Interviewer: The target is a bacterial DUF1093 domain-containing protein, possibly just one domain of it: MAFTYTNSKGNTYVLHSRQTTLKNGTQQTIYFFAKEAKEGALDAVPPGYEVAESKNGLPVLKKVQK

The starting binder is an antibody Fv: VH: QVQLQESGPGLVKPSETLSLTCTVSGGSDDIGFYYWGWIRQPPGKGLEWIGSILAAGYTYYNPSLKSRVTISVDTSKNQFSLKMNSMTAADTAVYYCARARLGRGGIVSFIGRGEFEYWGQGTLVTVSS VL: QSALTQPPSVSGAPGQRVAISCTGSSAIIGDDNDVHWYQQLPRTAPKLLIYGNDERPSGVPDRFSGSQSGTSASLVITGLQPEDEADYFCQSYDDSLDRQVFGTGTKVTVL

Co-folded model of the target and the binder:
């Protein structure tokens, strides 16, 4: 079941991840929201992150400060 | 100090394929934190987004152009490219490459969108017999 | 053509205030999408001027400001200077057409 976030305006987004290759050859996970489930849809918010909203209600992931 | 430079032919015949390359230099950030976009501007007119690519090959295209556009990236050369098939006179424009940030810290609120923070100087492509 | 409409031109004397509107449907402005603004000096590439509705990149003077309300966004230039004479474009995302959209553009003339 894909994780969904419904913002304060009632719009629903699906969280995704994707791997990309850095200049040094290592892999980096990139997270993004989209309105529909695509390849890479996640079932949960990754550990150490929380969902926040932009001024217009677009969801973003941000690291939880310890 | 990030710099983008378009290169390719300035003249293309009708029905032929346009091929442009954008060379990225001067940046220290990893390519995975950015989208790389192509935008065009017909002479004396406004801007039209063509498409964007994430470094791992994930692409977003303007639906009005999608059937004839391919954007690709070569991370080993710090380059990304535009191919546009079936060129017509209506495709005459200045073509810009640009960098859009995924979001702060490599986290994106919605893939396929964002502000274009750095632009190349543009290259005029004329479609003429 | 463009779903983001701007006035074709505005003008002001040095030191004056000008405002540029950017109006779209609720699927573009007034939903979740931010509005960005670009300055394009004659025969040059666009330069990012305002992002996220009201944020200035480093190096952009505070006499440039942006705002968004309803289905409209606004770029305001206070203390107008001769070097501000340029074309200005807004930009956002159209959820209904699934594409990035630039406004029709506004020429600012400094008198």
């Amino acid at each position: 079941m894909a994780f969904t976030y419904t913002n304060s305006k009632g719009n629903t987004y699906v969280l995704h991840s994707r791997q990309t290759t850095l200049k040094n050859g290592t892999q980096q996970t990139i997270y993004f929201f989209a309105k529909e489930a695509k390849e890479g849809a996640l079932d949960a918010v990754p550990p150490g992150y929380e969902v926040a909203e932009s001024k217009n209600g677009l969801p973003v992931l941000k690291k939880v400060q310890k | 100090q990030v710099q983008l430079q378009e290169s390719g032919p300035g003249l293309v015949k009708p029905s032929e394929t346009l091929s442009l390359t954008c060379t990225v230099s001067g940046g220290s950030d990893d390519i995975g934190f950015y989208y790389w976009g192509w935008i065009r501007q017909p002479p004396g007119k406004g801007l039209e987004w063509i498409g964007s690519i994430l470094a791992a090959g994930y692409t977003y295209y303007n639906p009005s152009l999608k059937s004839r556009v391919t954007i690709s990236v070569d991370t080993s050369k710090n380059q990304f490219s535009l191919k546009m098939n079936s060129m017509t006179a209506a495709d005459t424009a200045v073509y810009y490459c640009a960098r859009a940030r995924l979001g702060r810290g490599g986290i994106v609120s919605f893939i396929g969108r964002g502000e274009f923070e750095y632009w190349g100087q543009g290259t005029l492509v004329t479609v003429s017999s | 053509q463009s779903a983001l409409t701007q006035p074709p031109s505005v003008s002001g004397a040095p030191g004056q205030r000008v405002a540029i509107s950017c109006t779209g449907s609720s699927a573009i402005i007034g939903d979740d999408n931010d509005v960005h603004w670009y300055q394009q000096l004659p025969r040059t590439a666009p330069k990012l001027l305002i992002y996220g509705n009201d944020e200035r990149p480093s190096g952009v003077p505070d006499r440039f400001s942006g705002s968004q309300s309803g289905t409209s966004a606004s770029l305001v230039i206070t203390g107008l200077q001769p070097e501000d004479e340029a074309d200005y474009f807004c930009q956002s995302y159209d959820d209904s057409l699934d594409r990035q959209v630039f406004g029709t553009g506004t020429k600012v003339t400094v008198l």

Where is the site?

Designer: It spans several strands and their adjoining loops. All structures and binding effects here are computed, not measured. H: and L: mark the heavy and light chains, each numbered sequentially, and unprefixed residues are the target's.

Interviewer: The first mutant is H:D30G+H:R113N, in CDR-H1 and CDR-H3. The start has no reliable pose to show their contacts. Would you keep it or drop it?

Designer: Keep it as the working design; predicted binding improves greatly. H:G30 grazes K23 and H:N113 rests on L58. Removing an arginine may suit this lysine-rich site, but neither edit is tested alone.

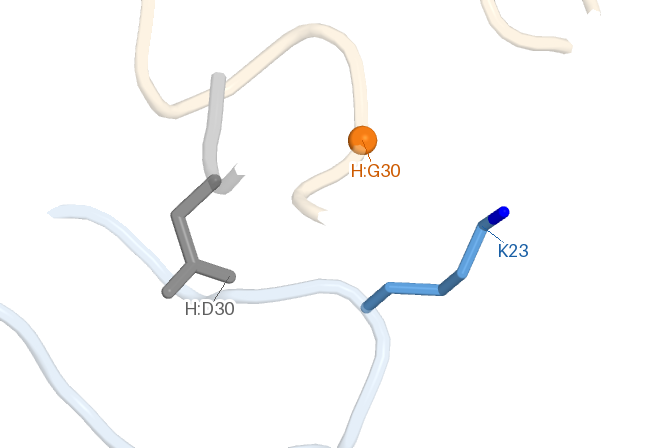
H:D30G near K23, with the old binder laid onto the new pose, the old side chain gray, the new residue orange and the target blue. Only one of the repeated predictions is pictured each time, with dashes for its possible hydrogen bonds; a bond that most other predictions lack is treated as absent in the text.

Interviewer: In CDR-H3, H:R101 has no steady contact, while H:I111 packs against F32 and A34 and pairs backbones with F33. Does H:R101Q+H:I111T leave binding intact?

Designer: No, it impairs predicted binding. H:Q101 stays unengaged, H:T111 moves to L58, and the pose shifts, costing CDR-H1 contacts with T20, L22 and K23. Threonine may be too small and polar to anchor the loop.

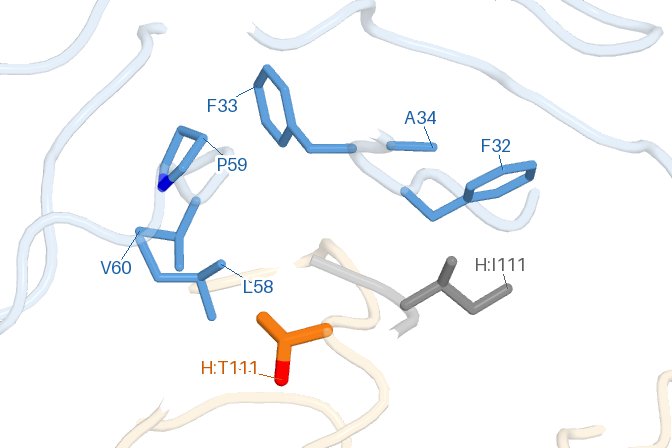
H:I111T with target F32, F33, A34 and L58.

Interviewer: H:L54 in CDR-H2 lies against I30 and F32, and L:Y93 in CDR-L3 brushes K35. Does H:L54R+L:Y93I make a better or worse binder?

Designer: A far worse one, by prediction, with no dependable pose. Putting a charge against that hydrophobic pair is the likelier cause.

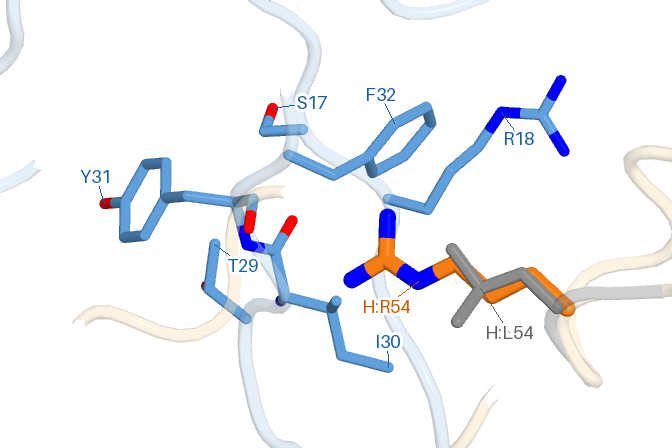
H:L54R laid onto the earlier pose, near target R18, I30 and F32.

Interviewer: H:G106 pairs backbones with Y31, and L:D95 forms a salt bridge with K35. Keep or drop H:G106F+L:D95Y?

Designer: Drop it; modelled binding suffers badly. H:F106 retains the pairing and reaches Q28, while L:Y95 trades the salt bridge for N11 and Y13. CDR-L1 loses hydrogen bonds to those same two residues, so the tyrosine may be displacing it.

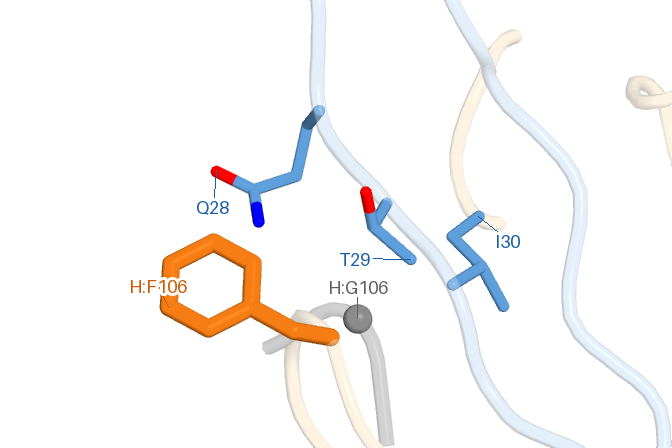
H:G106F with target Q28, T29 and I30.

Interviewer: H:I111T+L:D54S changes the isoleucine on F32 and A34, plus a CDR-L2 aspartate salt-bridged to K55. Is binding intact?

Designer: No, it is predicted to be severely impaired. H:T111 only skims L58 and P59, L:S54 holds nothing steadily, and the pose shifts again. Losing the salt bridge plausibly compounds the lost packing.

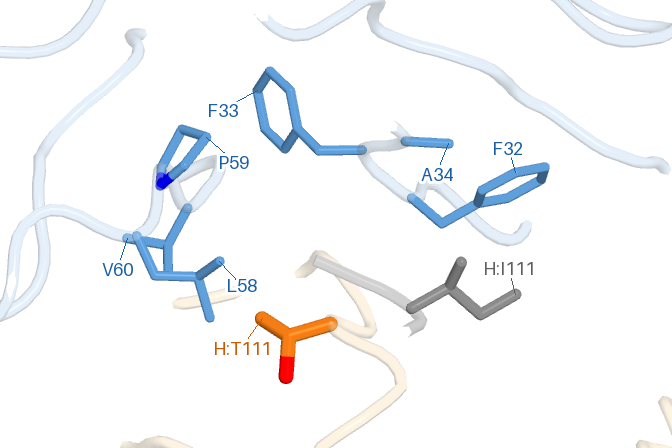
H:I111T with target F32, A34, L58 and P59.

Interviewer: In CDR-H1, H:D29 lightly touches L22 and K23, and H:F33 sits on L22 and Q28. Is H:D29L+H:F33D better or worse?

Designer: Much worse in the prediction, and no clear pose emerges. Aspartate is probably a poor substitute for a ring covering a leucine.

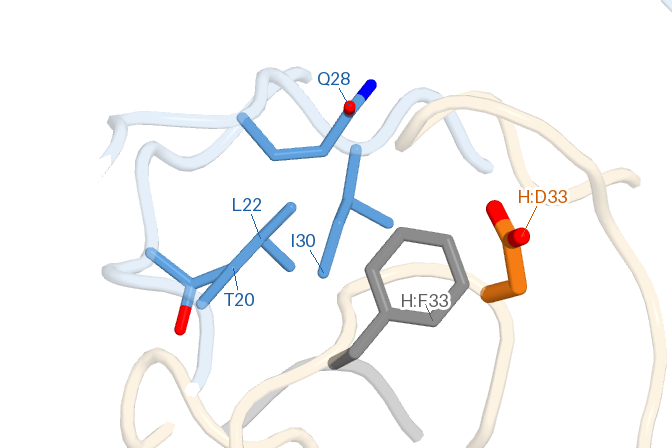
H:F33D laid onto the earlier pose, near target L22, Q28 and I30.

Interviewer: H:Y60F+H:G105D+H:G114I changes one CDR-H2 and two CDR-H3 residues, none in steady contact. Would you keep it?

Designer: Yes; computed binding improves, and this becomes the working design. H:F60 brushes K38, H:D105 brushes Q28, and H:I114 stays clear. Elsewhere, L:D32 gains a salt bridge with K9. Added negative charge or a better-set loop may help, but the contacts single out no edit.

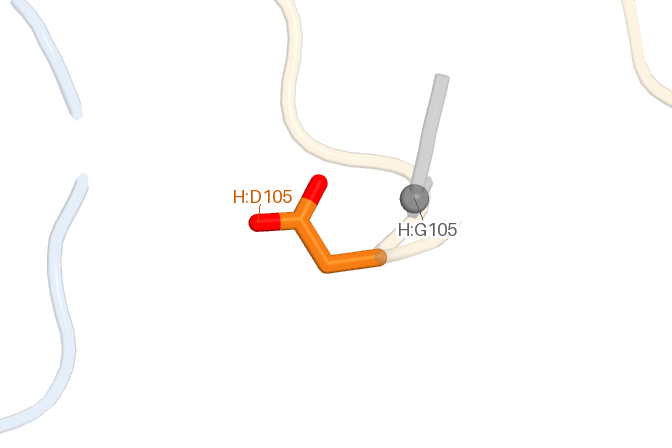
H:G105D, with no target residue close enough to draw.

Interviewer: In CDR-H2, H:A56 just reaches R18, and H:Y58 packs against F32 and K38. Does binding survive H:A56S+H:Y58A?

Designer: It is predicted to weaken sharply. H:S56 settles against R18, but H:A58 only grazes that arginine, and CDR-H1 loses bonds to T20 and K23. Alanine presumably leaves bare the surface the ring covers.

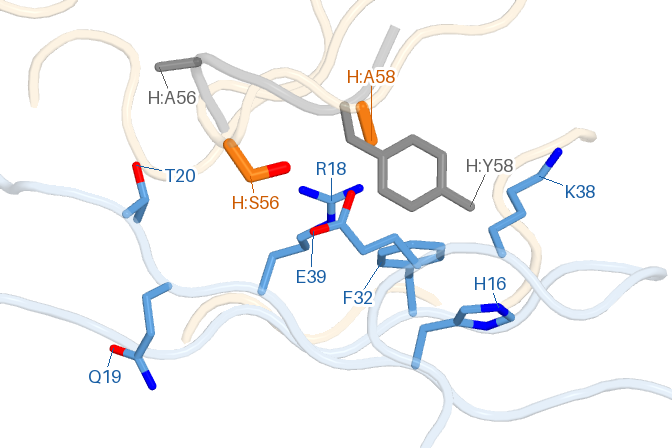
H:Y58A and H:A56S with target R18, F32 and K38.

Interviewer: H:A56D+H:V108I+H:I111N alters that alanine by R18, a valine that pairs backbones with Y31 and touches F32, and the isoleucine on F32 and A34. Better or worse?

Designer: Worse, as modelled. H:D56 gains a salt bridge with R18, but the pose shifts, taking H:I108 to Y49 and L61 and H:N111 to L58. All three mutants replacing H:I111 shift, suggesting that it holds the loop in register.

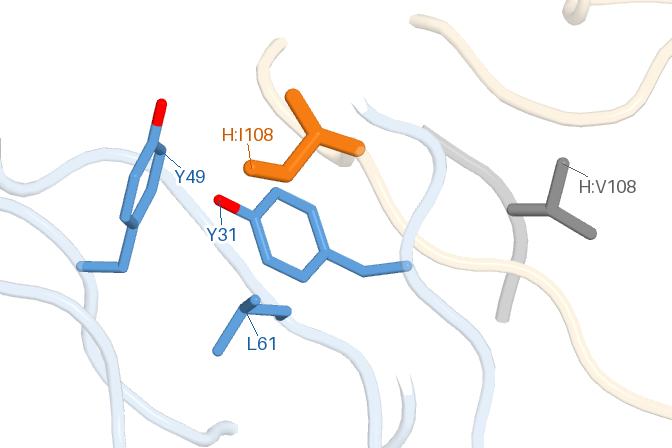
H:V108I near target Y31, Y49 and L61, with the old binder laid onto the new pose.

Interviewer: H:F33 now covers L22, Q28 and I30, H:A55 packs and bonds with R18, and L:N53 skims N56. Keep or drop H:F33W+H:A55W+L:N53Q?

Designer: Drop it; predicted binding falls steeply, with no trustworthy pose. Two tryptophans may overcrowd this end of the site.

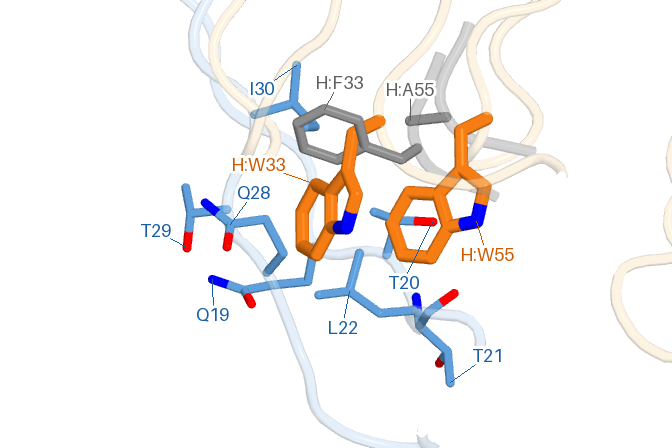
H:F33W and H:A55W laid onto the earlier pose, near target T20, L22, Q28 and I30.

Interviewer: H:G30 grazes K23, and H:I114 has no lasting contact. Does H:G30D+H:I114S leave binding intact?

Designer: No, computed binding declines. H:D30 touches L22 and bonds to the K23 backbone, but H:D29 loses its own bond there, and the L:D32 salt bridge with K9 disappears. Glycine may let CDR-H1 fit better, or the isoleucine may help indirectly.

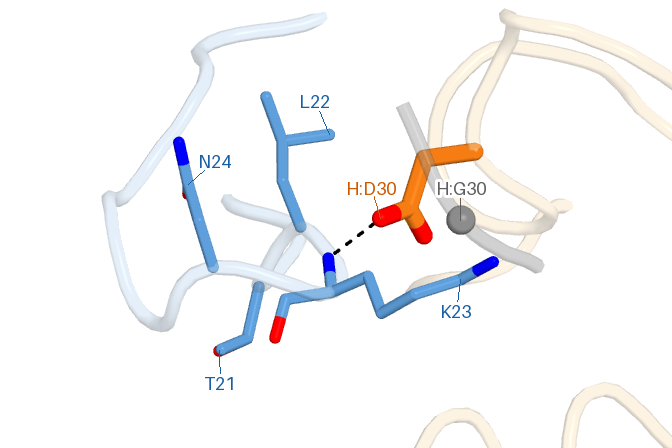
H:G30D with target L22 and K23.

Interviewer: H:Y58 covers F32 and K38, H:D105 brushes Q28, and H:S109 bonds to the backbones of F33 and P59. Is H:Y58I+H:D105N+H:S109W a better or worse binder?

Designer: It is expected to be far worse. The pose shifts: H:I58 keeps only F32, H:N105 bonds to the L61 backbone, and H:W109 packs against I30, pairing with Y31 and F33 but losing P59. Tryptophan probably cannot fit where serine does.

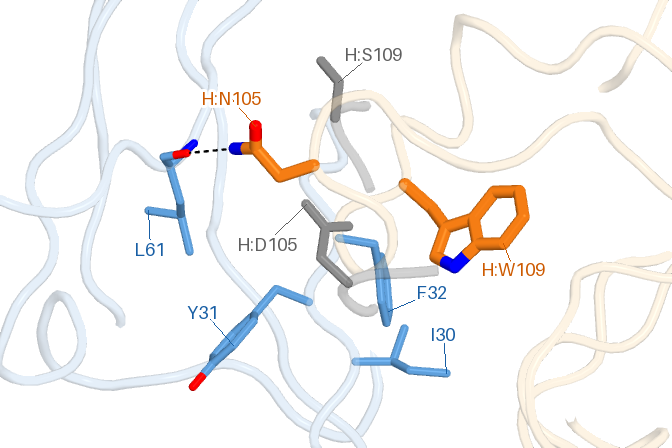
H:S109W and H:D105N near target I30, Y31 and L61, with the old binder laid onto the new pose.

Interviewer: H:D29 pairs backbones with K23, while H:A100 in CDR-H3 has no steady partner. Would you keep H:D29N+H:A100G?

Designer: Yes, as the working design; predicted binding improves. H:N29 retains the pairing and adds packing against L22, and a backbone bond to R18 passes from H:A55 to H:A56. A neutral amide may sit more comfortably beside leucine, though H:G100, still out of contact, could matter too.

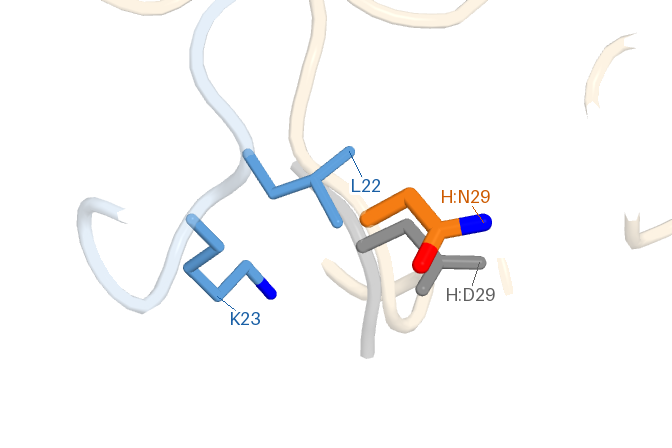
H:D29N with target L22 and K23.

Interviewer: H:N29S+H:A56V changes that asparagine on L22 and K23 and the alanine packed and bonded against R18. Is binding intact?

Designer: No, the modelled loss is large. H:S29 loses its hold and H:V56 hardly reaches R18. Serine may be too short, and branched valine may disturb the turn.

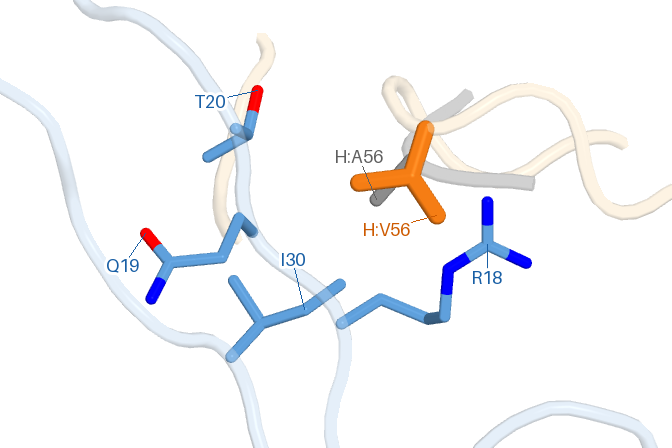
H:A56V with target R18, Q19, T20 and I30.

Interviewer: H:T59 brushes K38. L:D32 in CDR-L1 bonds to N7, N11 and Y13, salt-bridges K9 and touches L58. Is H:T59L+L:D32Q better or worse?

Designer: Far worse, by prediction. H:L59 has no steady partner, L:Q32 retains only a bond to N11, and H:S109 loses its pairing with F33. A longer, neutral side chain probably cannot reproduce the aspartate's network.

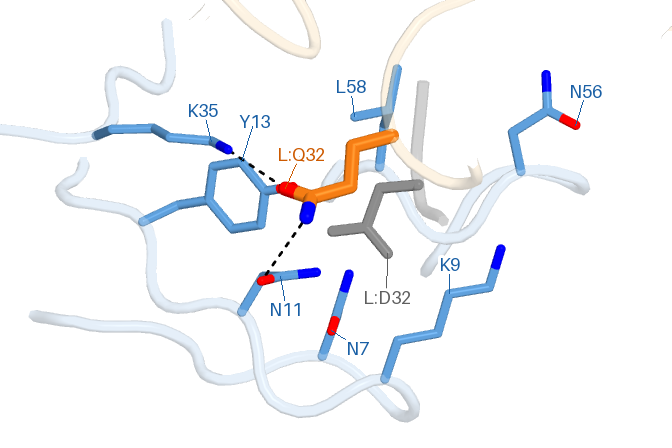
L:D32Q with target N7, K9, N11 and Y13.

Interviewer: Which design is best overall?

Designer: The one carrying H:D29N+H:D30G+H:Y60F+H:A100G+H:G105D+H:R113N+H:G114I. It is predicted to bind far better than the start, with moderate confidence in its interface: VH: QVQLQESGPGLVKPSETLSLTCTVSGGSNGIGFYYWGWIRQPPGKGLEWIGSILAAGYTFYNPSLKSRVTISVDTSKNQFSLKMNSMTAADTAVYYCARGRLGRDGIVSFIGNIEFEYWGQGTLVTVSS VL: QSALTQPPSVSGAPGQRVAISCTGSSAIIGDDNDVHWYQQLPRTAPKLLIYGNDERPSGVPDRFSGSQSGTSASLVITGLQPEDEADYFCQSYDDSLDRQVFGTGTKVTVL

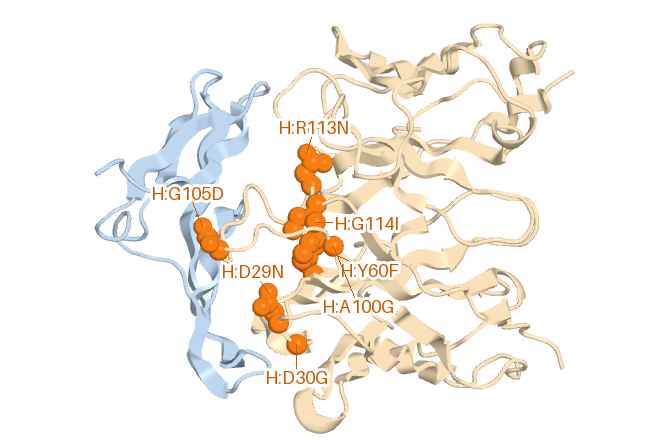
The final complex, target pale blue and binder pale orange, with side chains that differ from the start as orange spheres.

Interviewer: What does this target want from a binder?

Designer: The predictions favor a CDR-H3 that pairs backbones with Y31 and F33, with a small polar H:S109 and hydrophobic H:I107, H:V108, H:F110 and H:I111 covering L61, F32, A34 and L58. Alongside, they favor aromatic H:F33 and H:Y58 and aliphatic H:L54 over L22, I30 and F32. Asparagine and glycine suit H:29 and H:30 near K23, and alanines suit H:55 and H:56 by R18. Aspartates L:D32, L:D54 and L:D95 meet K9, K55 and K35.

Edits come in groups, so individual roles remain inferences. Still, the predictions argue against polar replacements on the hydrophobic patches, tryptophans in snug positions, and giving up those light-chain charges.